Mutating a minibinder against a glutaredoxin domain-containing protein

The starting design is a helical minibinder of 63 residues that rests its first two helices against its target, a glutaredoxin domain-containing protein from Petrosaviidae. Nothing here is measured in a lab: the structures and the effects of mutations are all computed.

Target sequence: MAPRGAPSAAALLRRRTAAPLASAAALLMLLWLSPEPAGAVNSAAAFVQNAVYSNRIAIFSKSYCPYSIRAKRIFRQLQEKPFVVELDRRVDGWEIQNVLLDLVGRSTVPQVFVNGQYIGGSDETVKALKNGQLEKLLGRSRSY

Starting design: QRILTDKELDVIMFMRDLKESGDIDDFAKRYLKAQGDKLGLDFDPDNVTPEILDALIEKVKNA

Predicted starting complex, target first:
Amino acid sequence: MAPRGAPSAAALLRRRTAAPLASAAALLMLLWLSPEPAGAVNSAAAFVQNAVYSNRIAIFSKSYCPYSIRAKRIFRQLQEKPFVVELDRRVDGWEIQNVLLDLVGRSTVPQVFVNGQYIGGSDETVKALKNGQLEKLLGRSRSY
Amino acid sequence: QRILTDKELDVIMFMRDLKESGDIDDFAKRYLKAQGDKLGLDFDPDNVTPEILDALIEKVKNA
Repeated sequence: MAPRGAPSAAALLRRRTAAPLASAAALLMLLWLSPEPAGAVNSAAAFVQNAVYSNRIAIFSKSYCPYSIRAKRIFRQLQEKPFVVELDRRVDGWEIQNVLLDLVGRSTVPQVFVNGQYIGGSDETVKALKNGQLEKLLGRSRSY
Repeated sequence: QRILTDKELDVIMFMRDLKESGDIDDFAKRYLKAQGDKLGLDFDPDNVTPEILDALIEKVKNA
């Protein structure tokens, strides 16, 4: 607690972002006239969250990528139909890749999720298939 | 010296990774055969050699 009256100055500085400016009406007018592109980033995050948690299998992919094709074929061989997001066919594909980078630390394709669990890319999906973990995550059991 | 598309670069990287690892599974065999058919290179998909991978890579670069 500074005894020099600094709390008033510090409080004013902490409020400079929105409230203490005499031009608050001007800021509201600018917001009205200039729709924010920041909504695209929030929309991409919401899309990724919905894709991952509302689908049994979600694959973030590029349609031409051999590793993405491999991952999709693994689920086809298991007679599963993944929810596939083809990032190269979306105008917001770059935003979705940035969300994935923040979420899992990698922006490469494919990115595979099963029942909300992050599997990884193509190599991790192949490994999970070979060691039985993928079928376990899918809740499957083969008696033979 | 032409500029390769993102698709061509991804295909080449996949083929180079296969050459490095030597692990040619059933997916890789089918994928490489489809690429060879598109590019006019005939080979036995059950006997993919490093030389076949090099030939495929050169076909992609020169397509």

On binder helix 1, Lys7 and Asp10 lie against the target's loop residue Tyr64. Phe14 covers target Pro66 and Tyr67, both helical, and Asp17 touches Tyr67 and hydrogen-bonds to it. On binder helix 2, Phe27 sits against target Ile69, Arg70 and Arg73, Arg30 lies near Arg73, and Tyr31 meets Pro66. Each candidate is compared with the reference, the best design so far, which at first is the starting design.

What does Phe14→Trp + Arg30→Asp do to the binder?

Prediction: This candidate is predicted to bind far worse. In the reference, Phe14 covers target Pro66 and Tyr67 and Arg30 faces target Arg73, but the candidate has no reliable placement on the target. The larger tryptophan ring may fit poorly, though its effect cannot be separated from that of the aspartate.

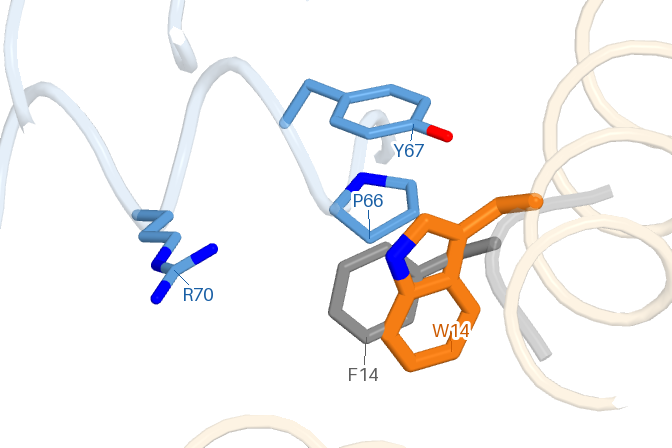
Binder Phe14→Trp beside target Pro66, Tyr67 and Arg70, with the old side chain gray, the new one orange and target residues blue. Throughout, dashed lines are the polar contacts of just the one model drawn; the discussion ignores those that don't recur across predictions.

How does Asp6→Met fare?

Prediction: It is predicted to bind worse. Aspartate and methionine alike only graze target Tyr64 from helix 1. The mutation removes a negative charge, but the contacts do not explain the loss.

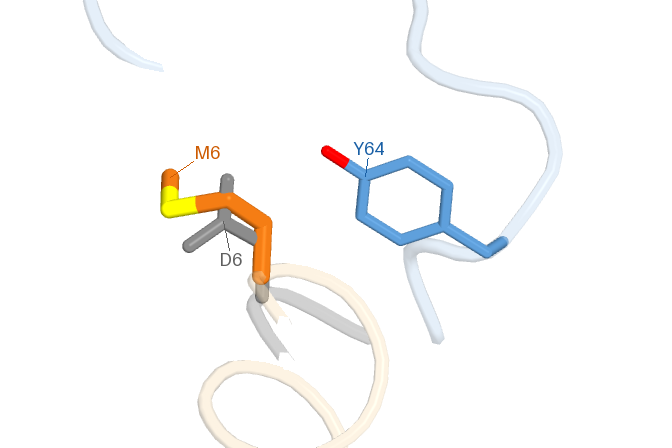
Binder Asp6→Met near target Tyr64.

What follows from Asp25→Thr + Tyr31→Phe?

Prediction: Much worse binding is expected. Beforehand, Asp25 in a binder loop brushes target Arg70 and Tyr31 rests on target Pro66; afterward, the complex cannot be modelled with confidence. Losing either the negative charge near arginine or the tyrosine hydroxyl could be responsible.

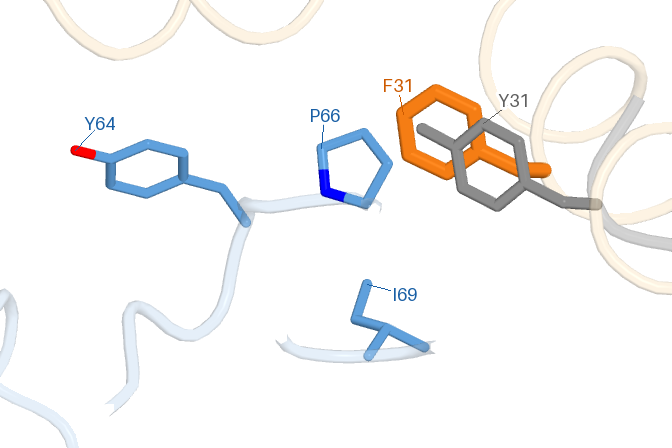
Binder Tyr31→Phe with target Tyr64, Pro66 and Ile69.

What is the effect of Lys7→Ile?

Prediction: The candidate is predicted to bind worse. Both side chains lie against target Tyr64, so no lost contact accounts for this. Perhaps the long, flexible lysine suits the aromatic ring better than a short, branched isoleucine does.

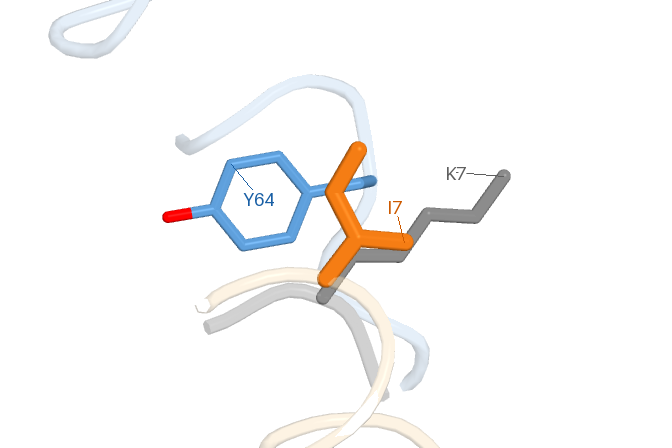
Binder Lys7→Ile beside target Tyr64.

What happens with Phe14→Leu?

Prediction: With this single mutation, the design is predicted to bind far worse. The ring that covers target Pro66 and Tyr67 is gone, and no dependable binding arrangement emerges. Aromatic rings often stack well on proline and tyrosine, and the result suggests that being hydrophobic is not enough here.

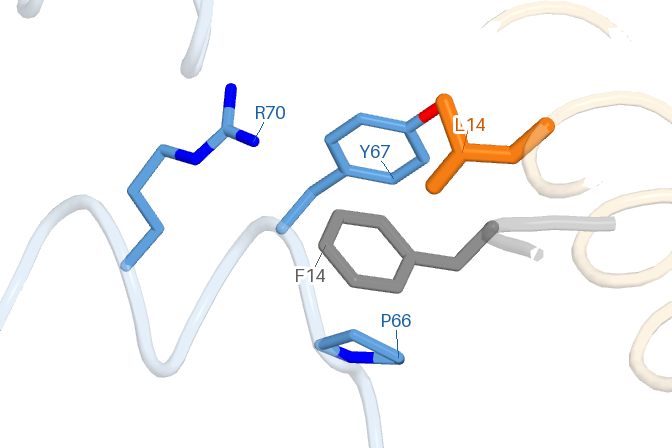
Binder Phe14→Leu, laid onto the earlier design's pose, with target Pro66, Tyr67 and Arg70.

How does Val11→Ile + Met13→Arg compare?

Prediction: The pair is predicted to bind better, and this candidate becomes the reference. On helix 1, Val11 lightly touches target Pro66, while the larger Ile11 also reaches target Tyr64. Position 13 only grazes target Tyr67, before and after. Isoleucine may fill the space a little more fully, but these faint contacts do not show which mutation helps.

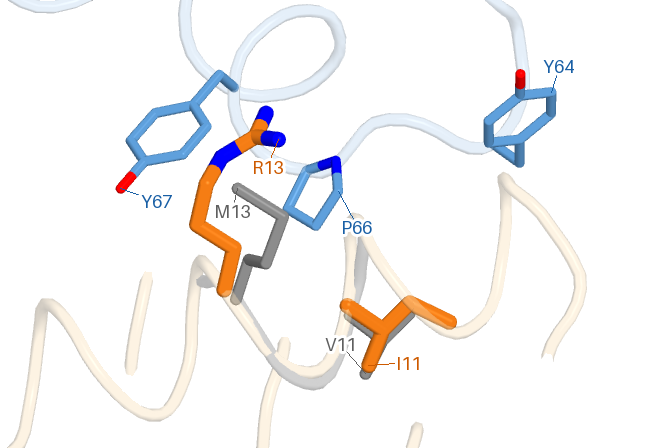
Binder Val11→Ile + Met13→Arg with target Tyr64, Pro66 and Tyr67.

What does Phe27→Ala do?

Prediction: Binding is predicted to be far worse. Phe27 lies across target Ile69, Arg70 and Arg73, and with alanine the binder's placement becomes uncertain. A lone methyl group probably cannot cover the surface offered by the isoleucine and the carbon stems of the arginines.

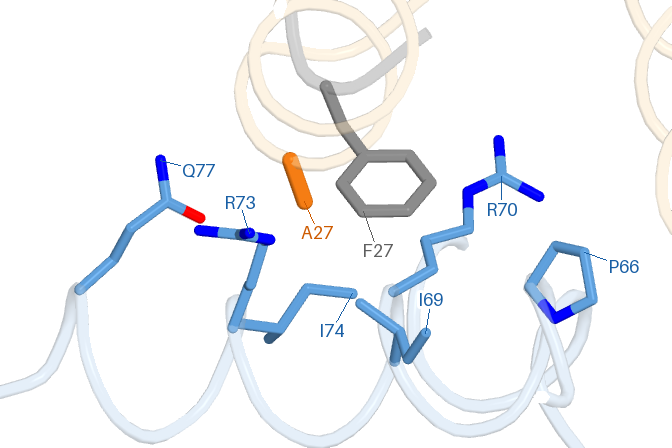
Binder Phe27→Ala with target residues including Pro66, Ile69, Arg70 and Arg73.

What comes of Asp10→Ile + Phe14→Val?

Prediction: This candidate is predicted to bind much worse. The reference sets Asp10 against target Tyr64 and Phe14 against Pro66 and Tyr67, whereas the new side chains cannot be reliably placed. Losing the ring at position 14 is a plausible cause, given the leucine result, but Ile10 may contribute.

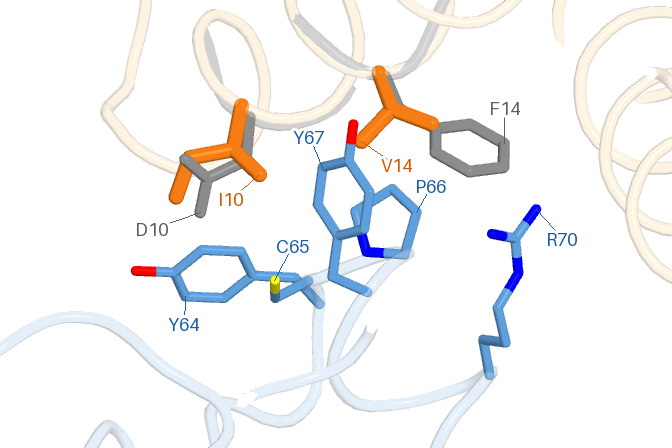
Binder Asp10→Ile + Phe14→Val, laid onto the earlier design's pose, with target Tyr64, Cys65, Pro66, Tyr67 and Arg70.

How does the design respond to Asp10→Trp + Phe27→Gln?

Prediction: It is predicted to bind far worse. A bulky ring replaces the small aspartate at target Tyr64, a polar amide replaces the ring on target Ile69, Arg70 and Arg73, and no convincing complex results. Crowding at the first site or lost packing at the second could each explain this.

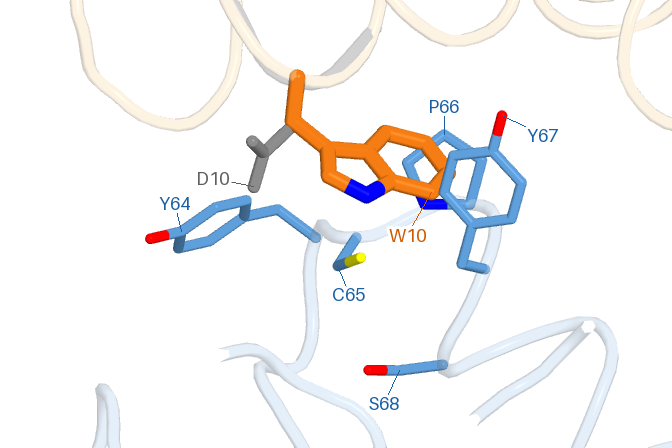
Binder Asp10→Trp, laid onto the earlier design's pose, with target Tyr64, Cys65, Pro66, Tyr67 and Ser68.

What about Lys7→Asp + Asp17→Tyr?

Prediction: Together they make predicted binding far worse. In the reference, Lys7 leans on target Tyr64 and Asp17 hydrogen-bonds to target Tyr67; how the candidate sits is unclear. One mutation shortens a side chain and reverses its charge, the other swaps a compact acid for a large ring, and either could be costly.

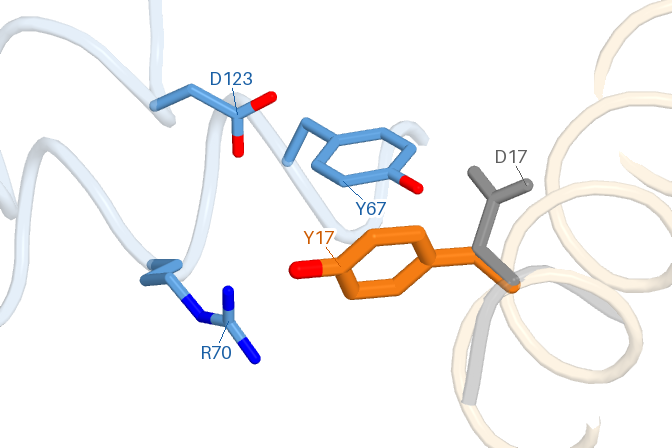
Binder Asp17→Tyr, laid onto the earlier design's pose, with target Tyr67, Arg70 and Asp123.

Where does Lys7→Leu + Phe14→Tyr lead?

Prediction: The candidate is predicted to bind far worse. Lys7 on target Tyr64 and Phe14 on target Pro66 and Tyr67 give way to an interface too uncertain to describe. Tyrosine keeps the ring but adds a hydroxyl that may be hard to bury, although the loss of lysine may matter too.

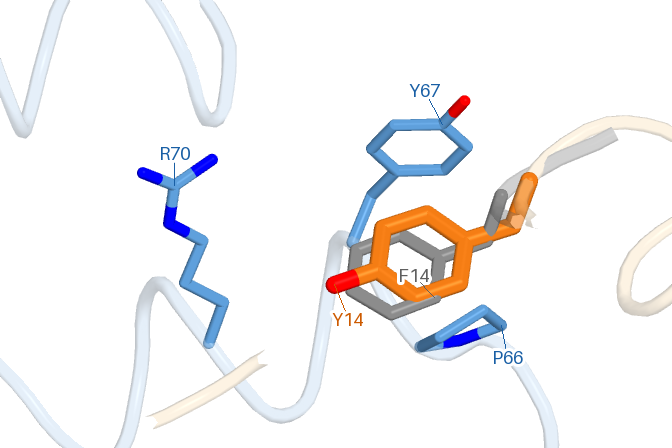
Binder Phe14→Tyr with target Pro66, Tyr67 and Arg70.

What is the effect of Phe27→Tyr?

Prediction: It is predicted to bind worse. Tyr27 keeps the contacts with target Ile69, Arg70 and Arg73 and adds a hydrogen bond to the backbone of target Pro66. That bond may not repay the cost of taking the hydroxyl out of water, so an added contact need not be a gain.

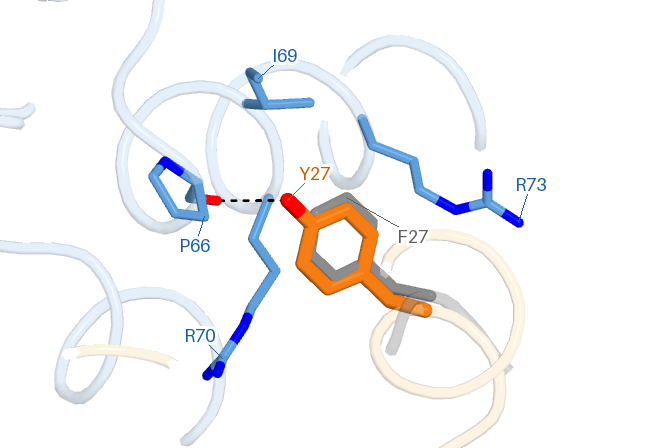
Binder Phe27→Tyr with target Pro66, Ile69, Arg70 and Arg73.

How does Arg30→Glu fare?

Prediction: This candidate is predicted to bind better and takes over as the reference. Arg30 holds a positive charge close to target Arg73, whereas Glu30 forms a salt bridge with it, so repulsion apparently turns into attraction. The earlier Arg30→Asp also reverses the charge, but Phe14→Trp may mask any benefit there, or aspartate may be too short.

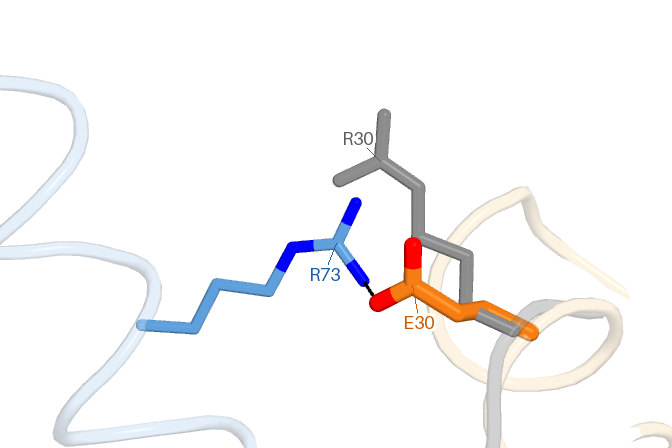
Binder Arg30→Glu beside target Arg73.

What happens with Asp17→Tyr alone?

Prediction: Far worse binding is predicted. The hydrogen bond from Asp17 to target Tyr67 disappears, and Tyr17 only skims target Tyr67 and Asp123. A compact hydrogen-bond acceptor seems to suit this spot, and this mutation could be enough to explain the earlier result with Lys7→Asp + Asp17→Tyr.

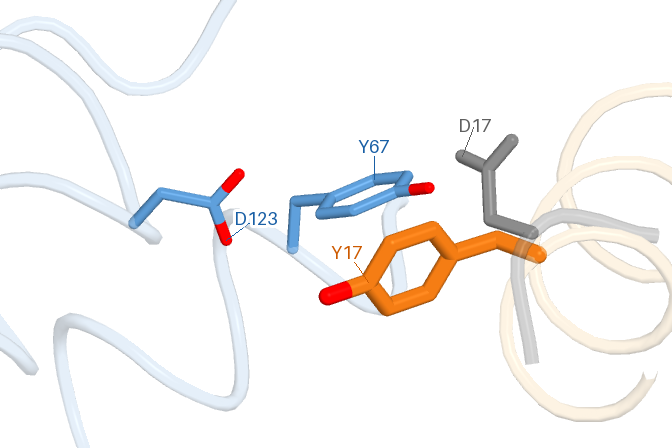
Binder Asp17→Tyr with target Tyr67 and Asp123.

What does Asp10→His do?

Prediction: The design is predicted to bind better, and the mutation joins the reference. Where Asp10 meets only target Tyr64, His10 lies against Lys62, Tyr64 and Cys65 in the target's loop. Binder Asp6 also gains a salt bridge with Lys62, along with a hydrogen bond and close contact with Tyr64. The modestly sized, polar ring may settle this end of helix 1 against the loop in a way that isoleucine or tryptophan might not.

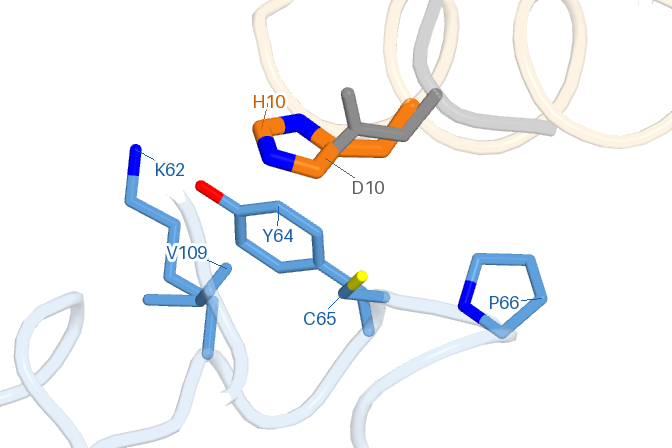
Binder Asp10→His with target Lys62, Tyr64, Cys65, Pro66 and Val109.

How does Ile3→Val + Ala55→Glu compare?

Prediction: Predicted binding is about the same, and the reference stays as it is. Binder position 3 is in a loop and position 55 is on helix 3. Neither keeps a lasting contact with the target before or after, which probably explains the lack of effect.

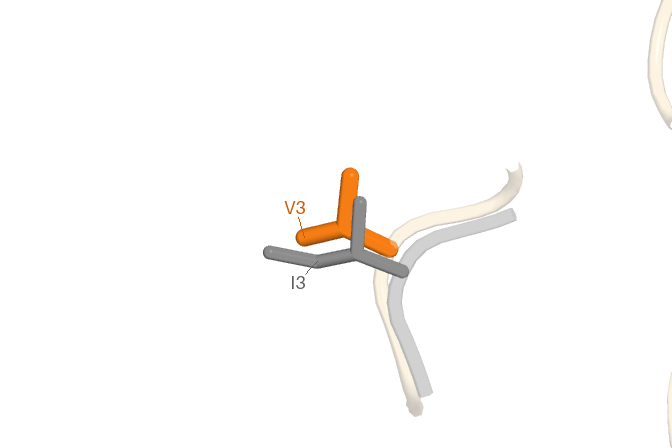
Binder Ile3→Val, with no target residue near enough to be drawn.

The best design overall carries Asp10→His + Val11→Ile + Met13→Arg + Arg30→Glu. It is predicted to bind far better than the starting design, and its interface is modelled with confidence.

Final design: QRILTDKELHIIRFMRDLKESGDIDDFAKEYLKAQGDKLGLDFDPDNVTPEILDALIEKVKNA

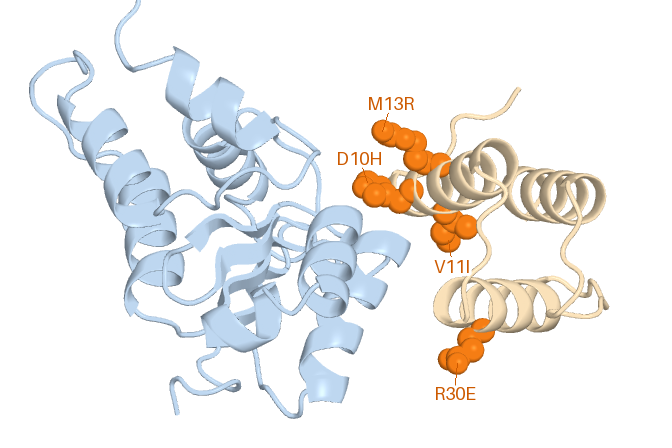
The whole final complex, with the target pale blue, the binder pale orange and the side chains that differ from the start as orange spheres.

Against this target, the predictions favor an interface built around phenylalanines at binder positions 14 and 27, the first on target Pro66 and Tyr67 and the second on Pro66, Ile69, Arg70 and Arg73. Binder Ile11 and Tyr31 add to the packing on Pro66, although the benefit of Ile11 is seen only together with Arg13, and Tyr31 is never changed alone.

Around this center they favor polar side chains matched to their neighbors. Binder Asp6, Lys7 and His10 engage the target loop bearing Lys62, Tyr64 and Cys65, and Asp17 hydrogen-bonds to target Tyr67. Acidic residues face the target's arginines, with Glu30 bridging to Arg73 and, in the final model, Asp25 to Arg70.

The predictions argue against shrinking either phenylalanine, and no candidate with another aromatic ring at those positions matches its reference. They also disfavor methionine at binder position 6, isoleucine at 7, a bulky tyrosine at 17, and a positive charge at 30 opposite target Arg73.